Substitutions in a minibinder against a Microlunatus acetyltransferase

The target is a GNAT acetyltransferase domain-containing protein from Microlunatus: MTPGPSGPLAPDAVRLERLPVALVRALVDGGLQRPEGWDPGFPTADTFSAARMLLGAYDALGLDPTSSPWWVFAMVVGDRVVGDAGFHSPPADDGPAEVEIGYQVVPGARRRGVATRACGLLLEHAWRHGADVVRAEVEPGPYADASRAVLTANGFREVRAGATGGDPGSEVSRFVVERPVGPRT

The starting binder has 66 residues: MFEDLPAWVRIGIRRLRRRLGRDAEVRVVPGDPDTVEVRLRGRWYRVRLKQLFAPRRVPLRLERVP

Here is the predicted structure of the unmutated complex.
């Protein structure tokens, strides 16, 4: 008896695969020909936003994204793309290498640890490519607690906003994690 | 609240307000998803959102609305 795999949604099988620049441009410009293996819910609305932000950042900096590690990646579980994770821009050149991340998971793959695992993979990628600090933001709303849990599980800490009081839950929560300085074994 | 705007616009406006002040009066431009307008000293200025996606405080280019 072979149990059906929990298979493409199992968190331990999550991988990040770089989205080609041409495909990311198609998300913004239209004319996307859907590759095989995309979940019907992917791309999400936030996937299109991530593409706009990232291409906008490279355009504003006059940089070619083709070989850059600071990009957007498909979240792959088994042979299905169920989301994306990536960076909002490359880091600045004038100080500690700081990057901000975001991720989106299709509704059918949420609450199965996919985002938590993808976030960890994205952090490993960031450290490997020289980031000193990774940031994330959590908007108020029905998914805020789940988002905090993903970040906290990956070692992020919340930083105090200089927020004035006001409408409760209207202010973005900011999170940071610094490159690990492990003991030299 | 911000659920009705795409995330990239919400993030852009948030970053614009971090540069110009939390209370900065910002509006979207119908038919131009890549631009918002901000009110400064009683006048409206266009801001291309991509400037707000670049890291750090790249100086903003503002175009006065006629």
């Amino acid at each position: 008896m072979t149990p059906g795999p929990s298979g493409p949604l199992a968190p331990d099988a999550v991988r990040l695969e770089r989205l080609p620049v041409a495909l990311v441009r198609a998300l913004v410009d239209g004319g996307l020909q859907r590759p095989e293996g995309w979940d019907p819910g992917f791309p999400t609305a936030d996937t299109f936003s991530a593409a706009r932000m990232l291409l906008g950042a490279y355009d504003a900096l006059g940089l070619d994204p083709t070989s850059s590690p600071w990009w957007v990646f498909a979240m792959v579980v088994g042979d299905r793309v169920v989301g994306d994770a990536g960076f909002h821009s490359p880091p600045a050149d004038d100080g500690p290498a700081e990057v901000e991340i975001g991720y989106q998971v299709v509704p059918g793959a949420r609450r199965r640890g996919v985002a938590t695992r993808a976030c960890g993979l994205l952090l490993e990628h960031a450290w490997r490519h020289g980031a000193d600090v990774v940031r994330a933001e959590v908007e108020p709303g029905p998914y805020a607690d789940a988002s905090r849990a993903v970040l906290t599980a990956n070692g992020f800490r919340e930083v105090r906003a200089g927020a004035t009081g006001g409408d409760p839950g209207s202010e973005v929560s900011r999170f940071v994690v610094e490159r690990p300085v492990g003991p030299r074994t | 609240m911000f659920e009705d705007l795409p995330a990239w616009v919400r993030i852009g406006i948030r970053r614009l307000r971090r540069r110009l002040g939390r209370d900065a009066e910002v509006r979207v431009v119908p038919g131009d998803p890549d631009t918002v307008e901000v009110r400064l000293r009683g006048r409206w200025y266009r801001v291309r959102l991509k400037q707000l996606f670049a890291p750090r405080r790249v100086p903003l280019r503002l175009e006065r609305v006629p």

The site spans a target helix running through D46, S49, R52, M53, A57, D59 and L61, strands carrying E100, E137 and R174, and neighbouring loops. The binder's first helix sets W8 and I11 against target M53 and offers arginines to the glutamates. Its second helix, with K50 and F53, lies along the target helix, and the following loop reaches target residues 91 to 94. All structures and binding effects here are computed, so treat them as plausible estimates that have not been measured.

We begin with R to Q at binder position 22, and predicted affinity is essentially unchanged. The arginine only grazes target T164, and the glutamine just brushes D167 and P168, so there seems little to lose or gain. The starting binder remains the current lead.

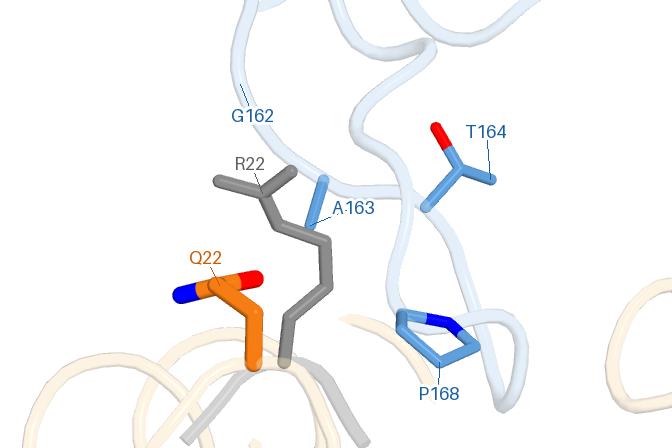
R to Q at position 22 near target T164 and P168, with the old side chain gray, the new one orange and target residues blue. Here and below, any dashes link polar atoms that lie close in one sampled model; the text counts only contacts that most of the models share.

With F to R at position 53, predicted affinity is far lower, and the binder can no longer be placed reliably. The phenylalanine rests on the target's M53 and A57. A charged side chain is presumably a poor cover for that nonpolar patch, and the substitution is dropped.

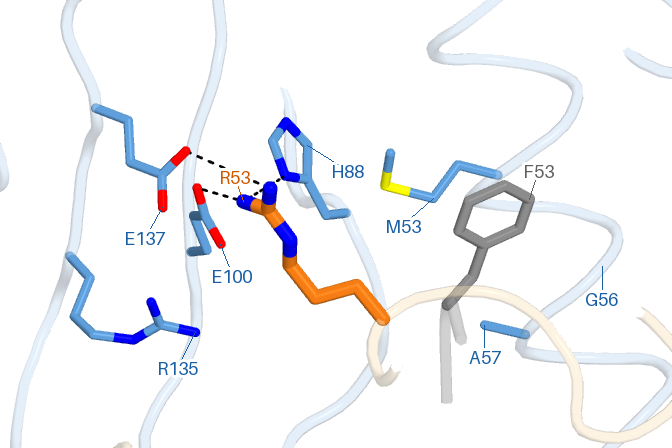
F to R at position 53, with target M53, G56 and A57.

The next design combines E to K at position 3, I to L at 11, R to K at 22 and F to L at 53. Predicted affinity falls sharply, leaving no trustworthy pose. Binder E3 and R22 contribute little contact, whereas I11 and F53 both lean on target M53. Reshaping that packing is the likelier cause, though no substitution is isolated, and none is kept.

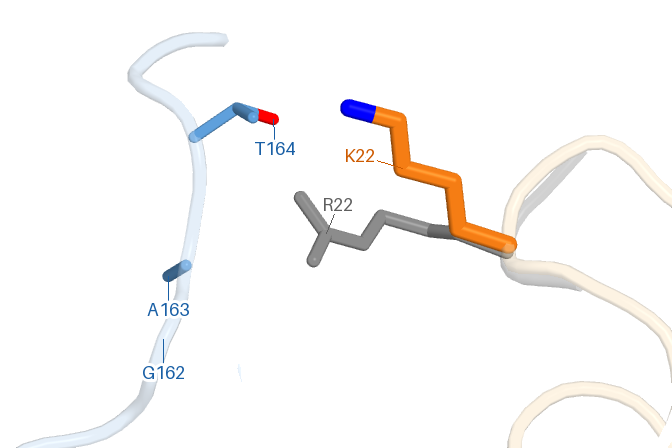
R to K at position 22, laid onto the earlier design's pose, near target G162, A163 and T164.

R to D at position 22 leaves predicted affinity about level. The faint touch on target T164 disappears, while binder R57 picks up a salt bridge to target D94. Even a charge reversal seems tolerated here, and the current lead stands.

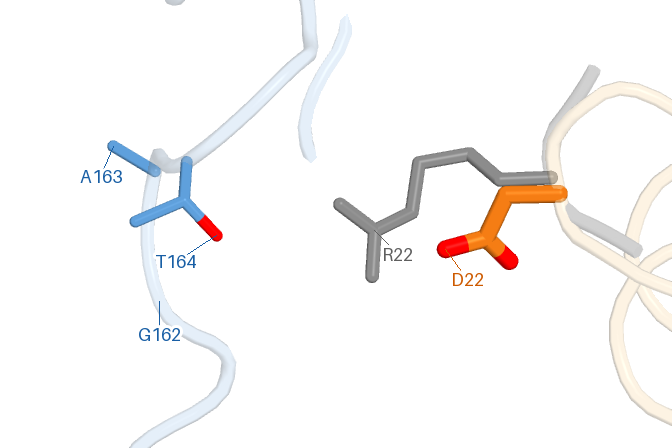
R to D at position 22, beside target G162, A163 and T164.

A to Q at position 7 gives higher predicted affinity. The alanine offers only a backbone hydrogen bond to target S49. Glutamine keeps it and also lies against D46 and S49, probably because its longer side chain reaches polar surface that a methyl cannot. This becomes the current lead.

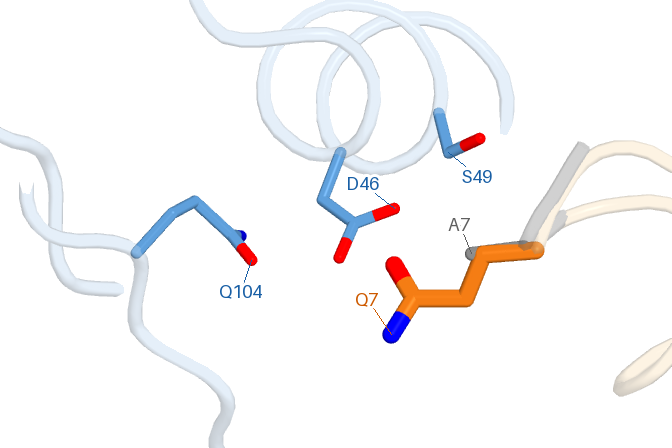
A to Q at position 7, with target D46, S49 and Q104.

Then come R to W at position 10, K to H at 50 and R to H at 57. Predicted affinity is much lower, with no dependable placement. The original residues form salt bridges to target E139, D59 and D93, respectively. Tryptophan and largely neutral histidine cannot readily replace these, which plausibly explains the loss without singling out a position. The design is set aside.

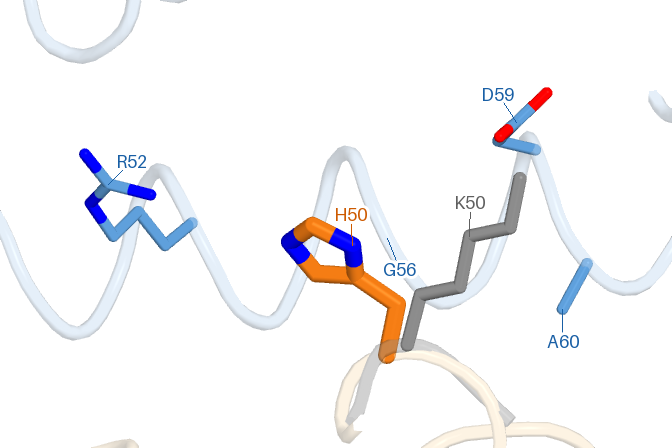
K to H at position 50, laid onto the earlier design's pose, with target G56, D59 and A60.

For R to H at position 18, F to W at 53 and R to N at 57, predicted affinity is lower. H18 gives up the salt bridge to target E137, and N57 trades its bridge to D93 for a hydrogen bond. The tryptophan covers target R52, M53 and G56 but leaves A57, and binder W8 loses its backbone bond to S49. Any of these could contribute, and the current lead is retained.

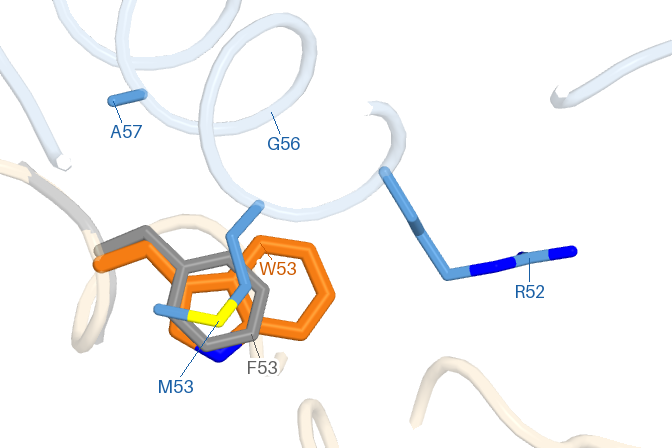
F to W at position 53, against target R52, M53, G56 and A57.

F to Y at position 2 makes no real difference to predicted affinity. The phenylalanine has no lasting contact and the tyrosine merely skims target E139, so the substitution is not adopted.

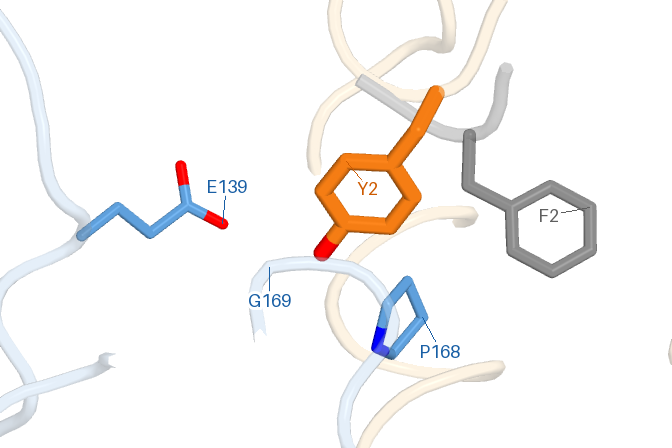
F to Y at position 2, near target E139, P168 and G169.

After R to I at position 14, predicted affinity drops steeply and the pose becomes uncertain. In the first helix, this arginine bridges target E137 and E139 while lying against V172. Isoleucine could offer nonpolar contact but nothing for the carboxylates, so the charge and reach of R14 appear essential. It stays.

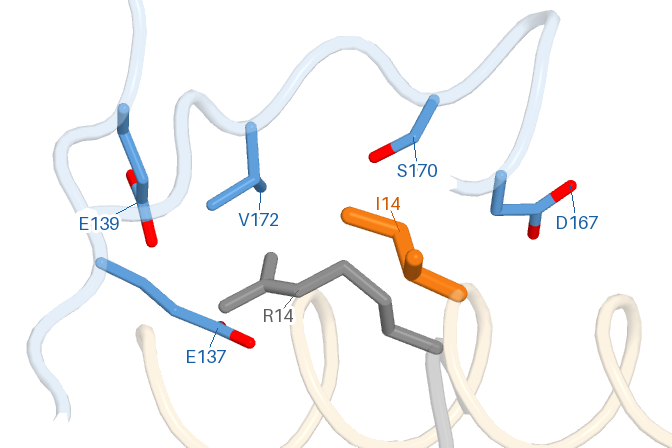
R to I at position 14, among target E137, E139 and V172.

Another design brings I to Y at position 11, A to V at 54 and V to Y at 58. Predicted affinity is higher. Y11 retains the contact with target M53, extends to H88 and hydrogen bonds to E100, although binder R15 loses its bond to H88. In the loop, V54 adds target A57 to its L61 contact, and Y58 settles against L61 and A92, where valine hardly reached the surface. Fuller packing is a reasonable explanation, with the credit unresolved. All three enter the current lead.

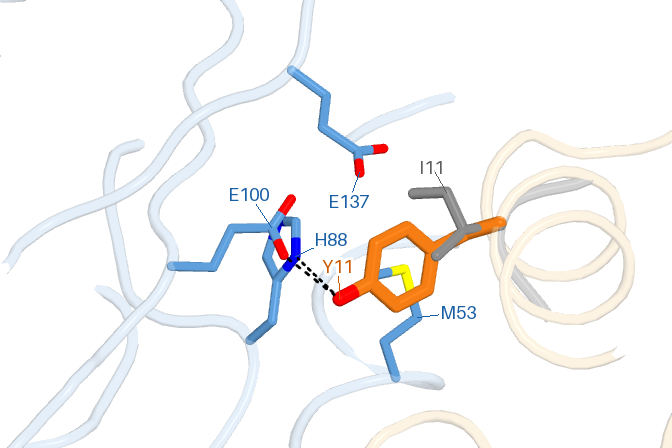
I to Y at position 11, with target M53, H88 and E100.

F to I at position 2, K to S at 50 and V to A at 54 together lower predicted affinity. Position 2 remains disengaged. S50 still touches target G56 but loses A60 and the D59 salt bridge, and A54 withdraws from target A57. The shorter side chains probably leave the target helix less well covered, and they are not kept.

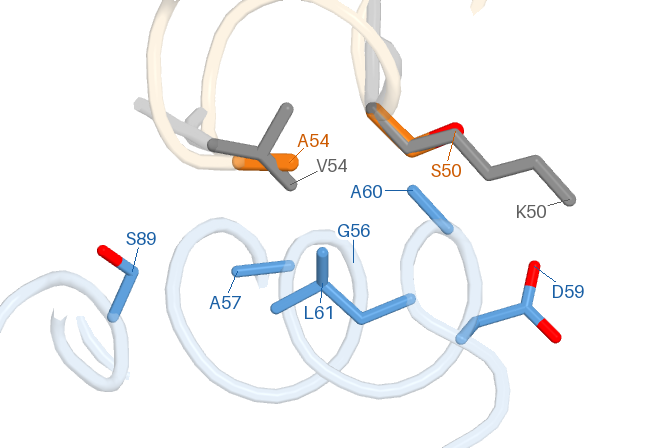
V to A at position 54 and K to S at 50, along target G56, A57, D59, A60 and L61.

Predicted affinity rises with F to Y at position 2, W to D at 8, R to E at 18 and R to P at 64. D8 preserves the tryptophan's contacts with target S49, R52 and M53, adding a salt bridge to R52 and further hydrogen bonding to S49. E18 pairs with target R174, which faced a like charge before. It now sits near the like charge of E137, but binder R15 takes over that salt bridge, itself close to R174. Y2 meets target G169, and P64 makes no stable contact. Better charge matching may be responsible, though nothing isolates it. This is the new current lead.

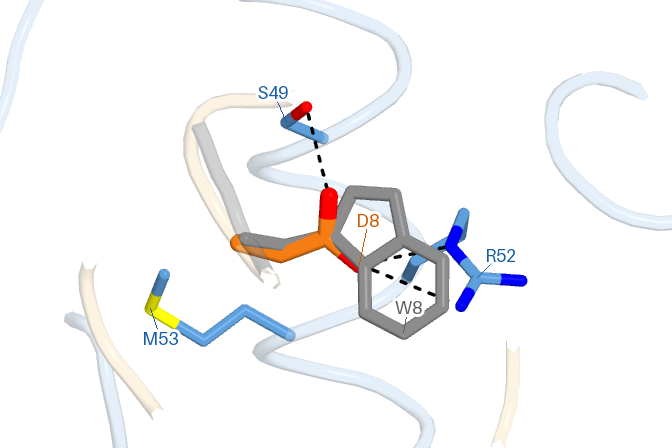
W to D at position 8, beside target S49, R52 and M53.

With D to S at position 8, Y to R at 11, R to N at 17 and D to Q at 23, predicted affinity goes down. S8 loses the salt bridge to target R52, and N17 the one to D167, while position 23 stays marginal. R11 gains bridges to target E100 and E137, but these apparently do not offset the combined losses. The current lead holds.

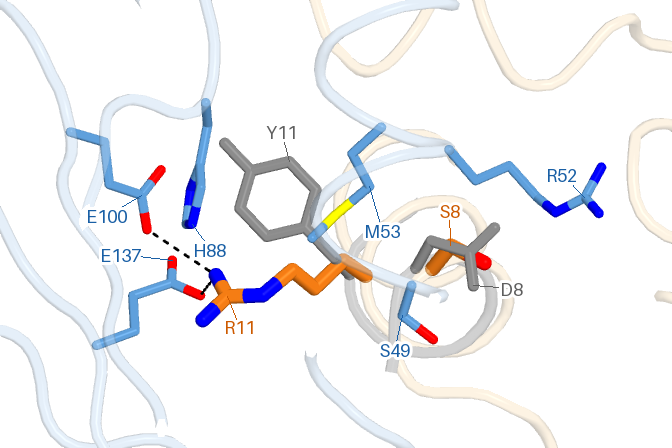
Y to R at position 11 and D to S at 8, with target S49, R52, M53, E100 and E137.

R to K at position 15, R to E at 22 and R to D at 41 yield about the same predicted affinity. K15 preserves the bridge to target E137, and position 41 makes no regular contact either way. E22 lets go of target A163, T164 and G165, which again suggests this loop contact matters little. Nothing is carried forward.

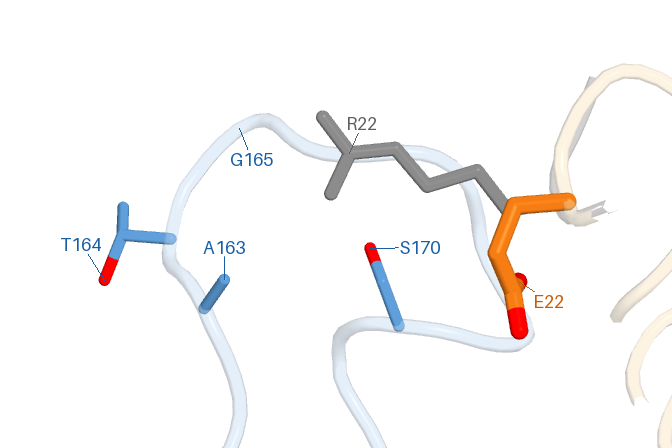
R to E at position 22, near target A163, T164 and G165.

Combining E to Q at position 3, R to H at 10, E to F at 18 and P to S at 33 makes predicted affinity far lower, and no convincing complex emerges. Positions 3 and 33 are scarcely involved, while R10 and E18 pair with target E139 and R174. Removing those charges is the likely problem. Both designs that replace R10 fare badly, but neither changes it alone. This one is discarded.

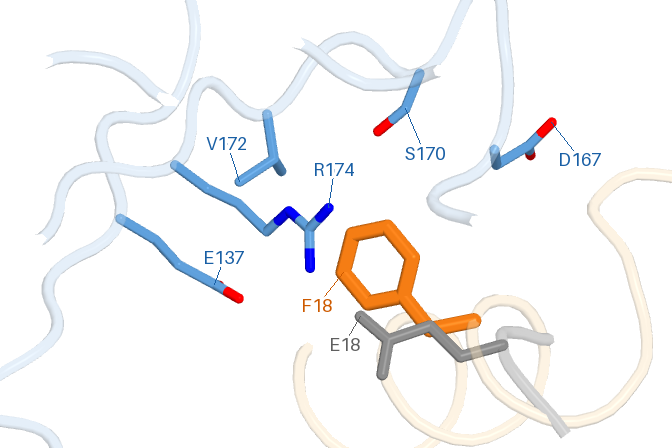
E to F at position 18, with target E137, V172 and R174.

For Y to R at position 11, K to W at 50, F to L at 53 and P to A at 55, predicted affinity is lower. R11 bridges target E100 and E137 but leaves M53. W50 spreads over the target helix without the D59 salt bridge, L53 touches only M53, and A55 gains a backbone bond to target S89. The binder shifts and loses hydrogen bonds to S49, so the new contacts seem to come at the expense of the original fit. The current lead is unchanged.

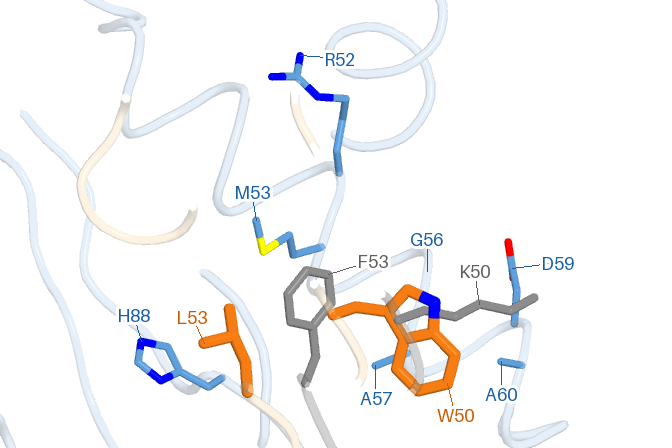
K to W at position 50 and F to L at 53, against target M53, G56, A57, D59 and A60.

D to W at position 8, E to R at 18, K to W at 50 and F to L at 53 give a decline in predicted affinity. The binder shifts, with W8 lying broadly across the target from D46 to L54 and H88, and binder Y11 leaving M53. The salt bridges to target R52, R174 and D59 are gone, although R18 regains E137. Extra aromatic burial apparently does not compensate, and the design is not kept.

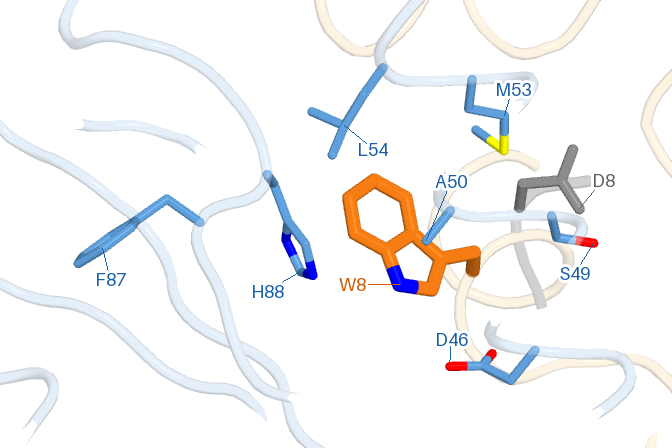
D to W at position 8, among target D46, S49, M53, L54 and H88.

The best design overall therefore carries Y2, Q7, D8, Y11, E18, V54, Y58 and P64. Its predicted affinity is far higher than the starting binder's, and its interface is modelled with confidence: MYEDLPQDVRYGIRRLRERLGRDAEVRVVPGDPDTVEVRLRGRWYRVRLKQLFVPRRYPLRLEPVP

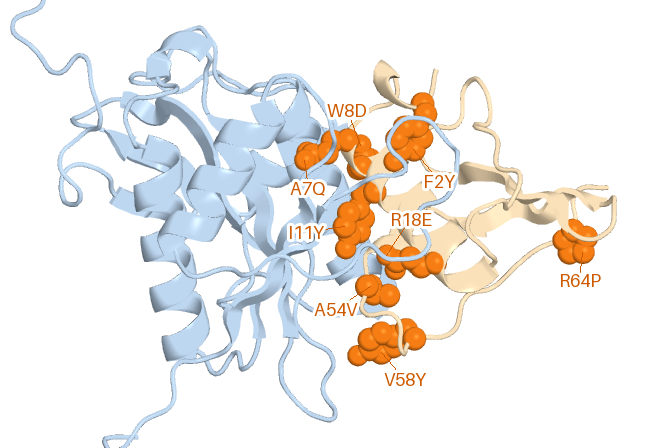
The final complex, with the target pale blue, the binder pale orange and side chains that differ from the start as orange spheres.

The predictions favor a binder that covers the nonpolar patch around target M53 and A57 and matches the charges surrounding it. Single substitutions give the clearest support for phenylalanine at binder position 53, arginine at 14 facing target E137 and E139, and glutamine at 7 beside D46 and S49.

Combined substitutions suggest keeping positive side chains at binder positions 10, 15, 17, 50 and 57, opposite target E139, E137, D167, D59 and D93, with acidic ones at 8 and 18 for R52 and R174. They also favor tyrosine at 11, spanning target M53 to E100, and V54 and Y58 around L61. Binder position 22 tolerates varied polar residues, and position 2 shows little effect of its own. The things to avoid are a positive charge at binder position 53, a nonpolar replacement for R14, and trading established salt bridges for bulk, which can add contacts while predicted affinity falls.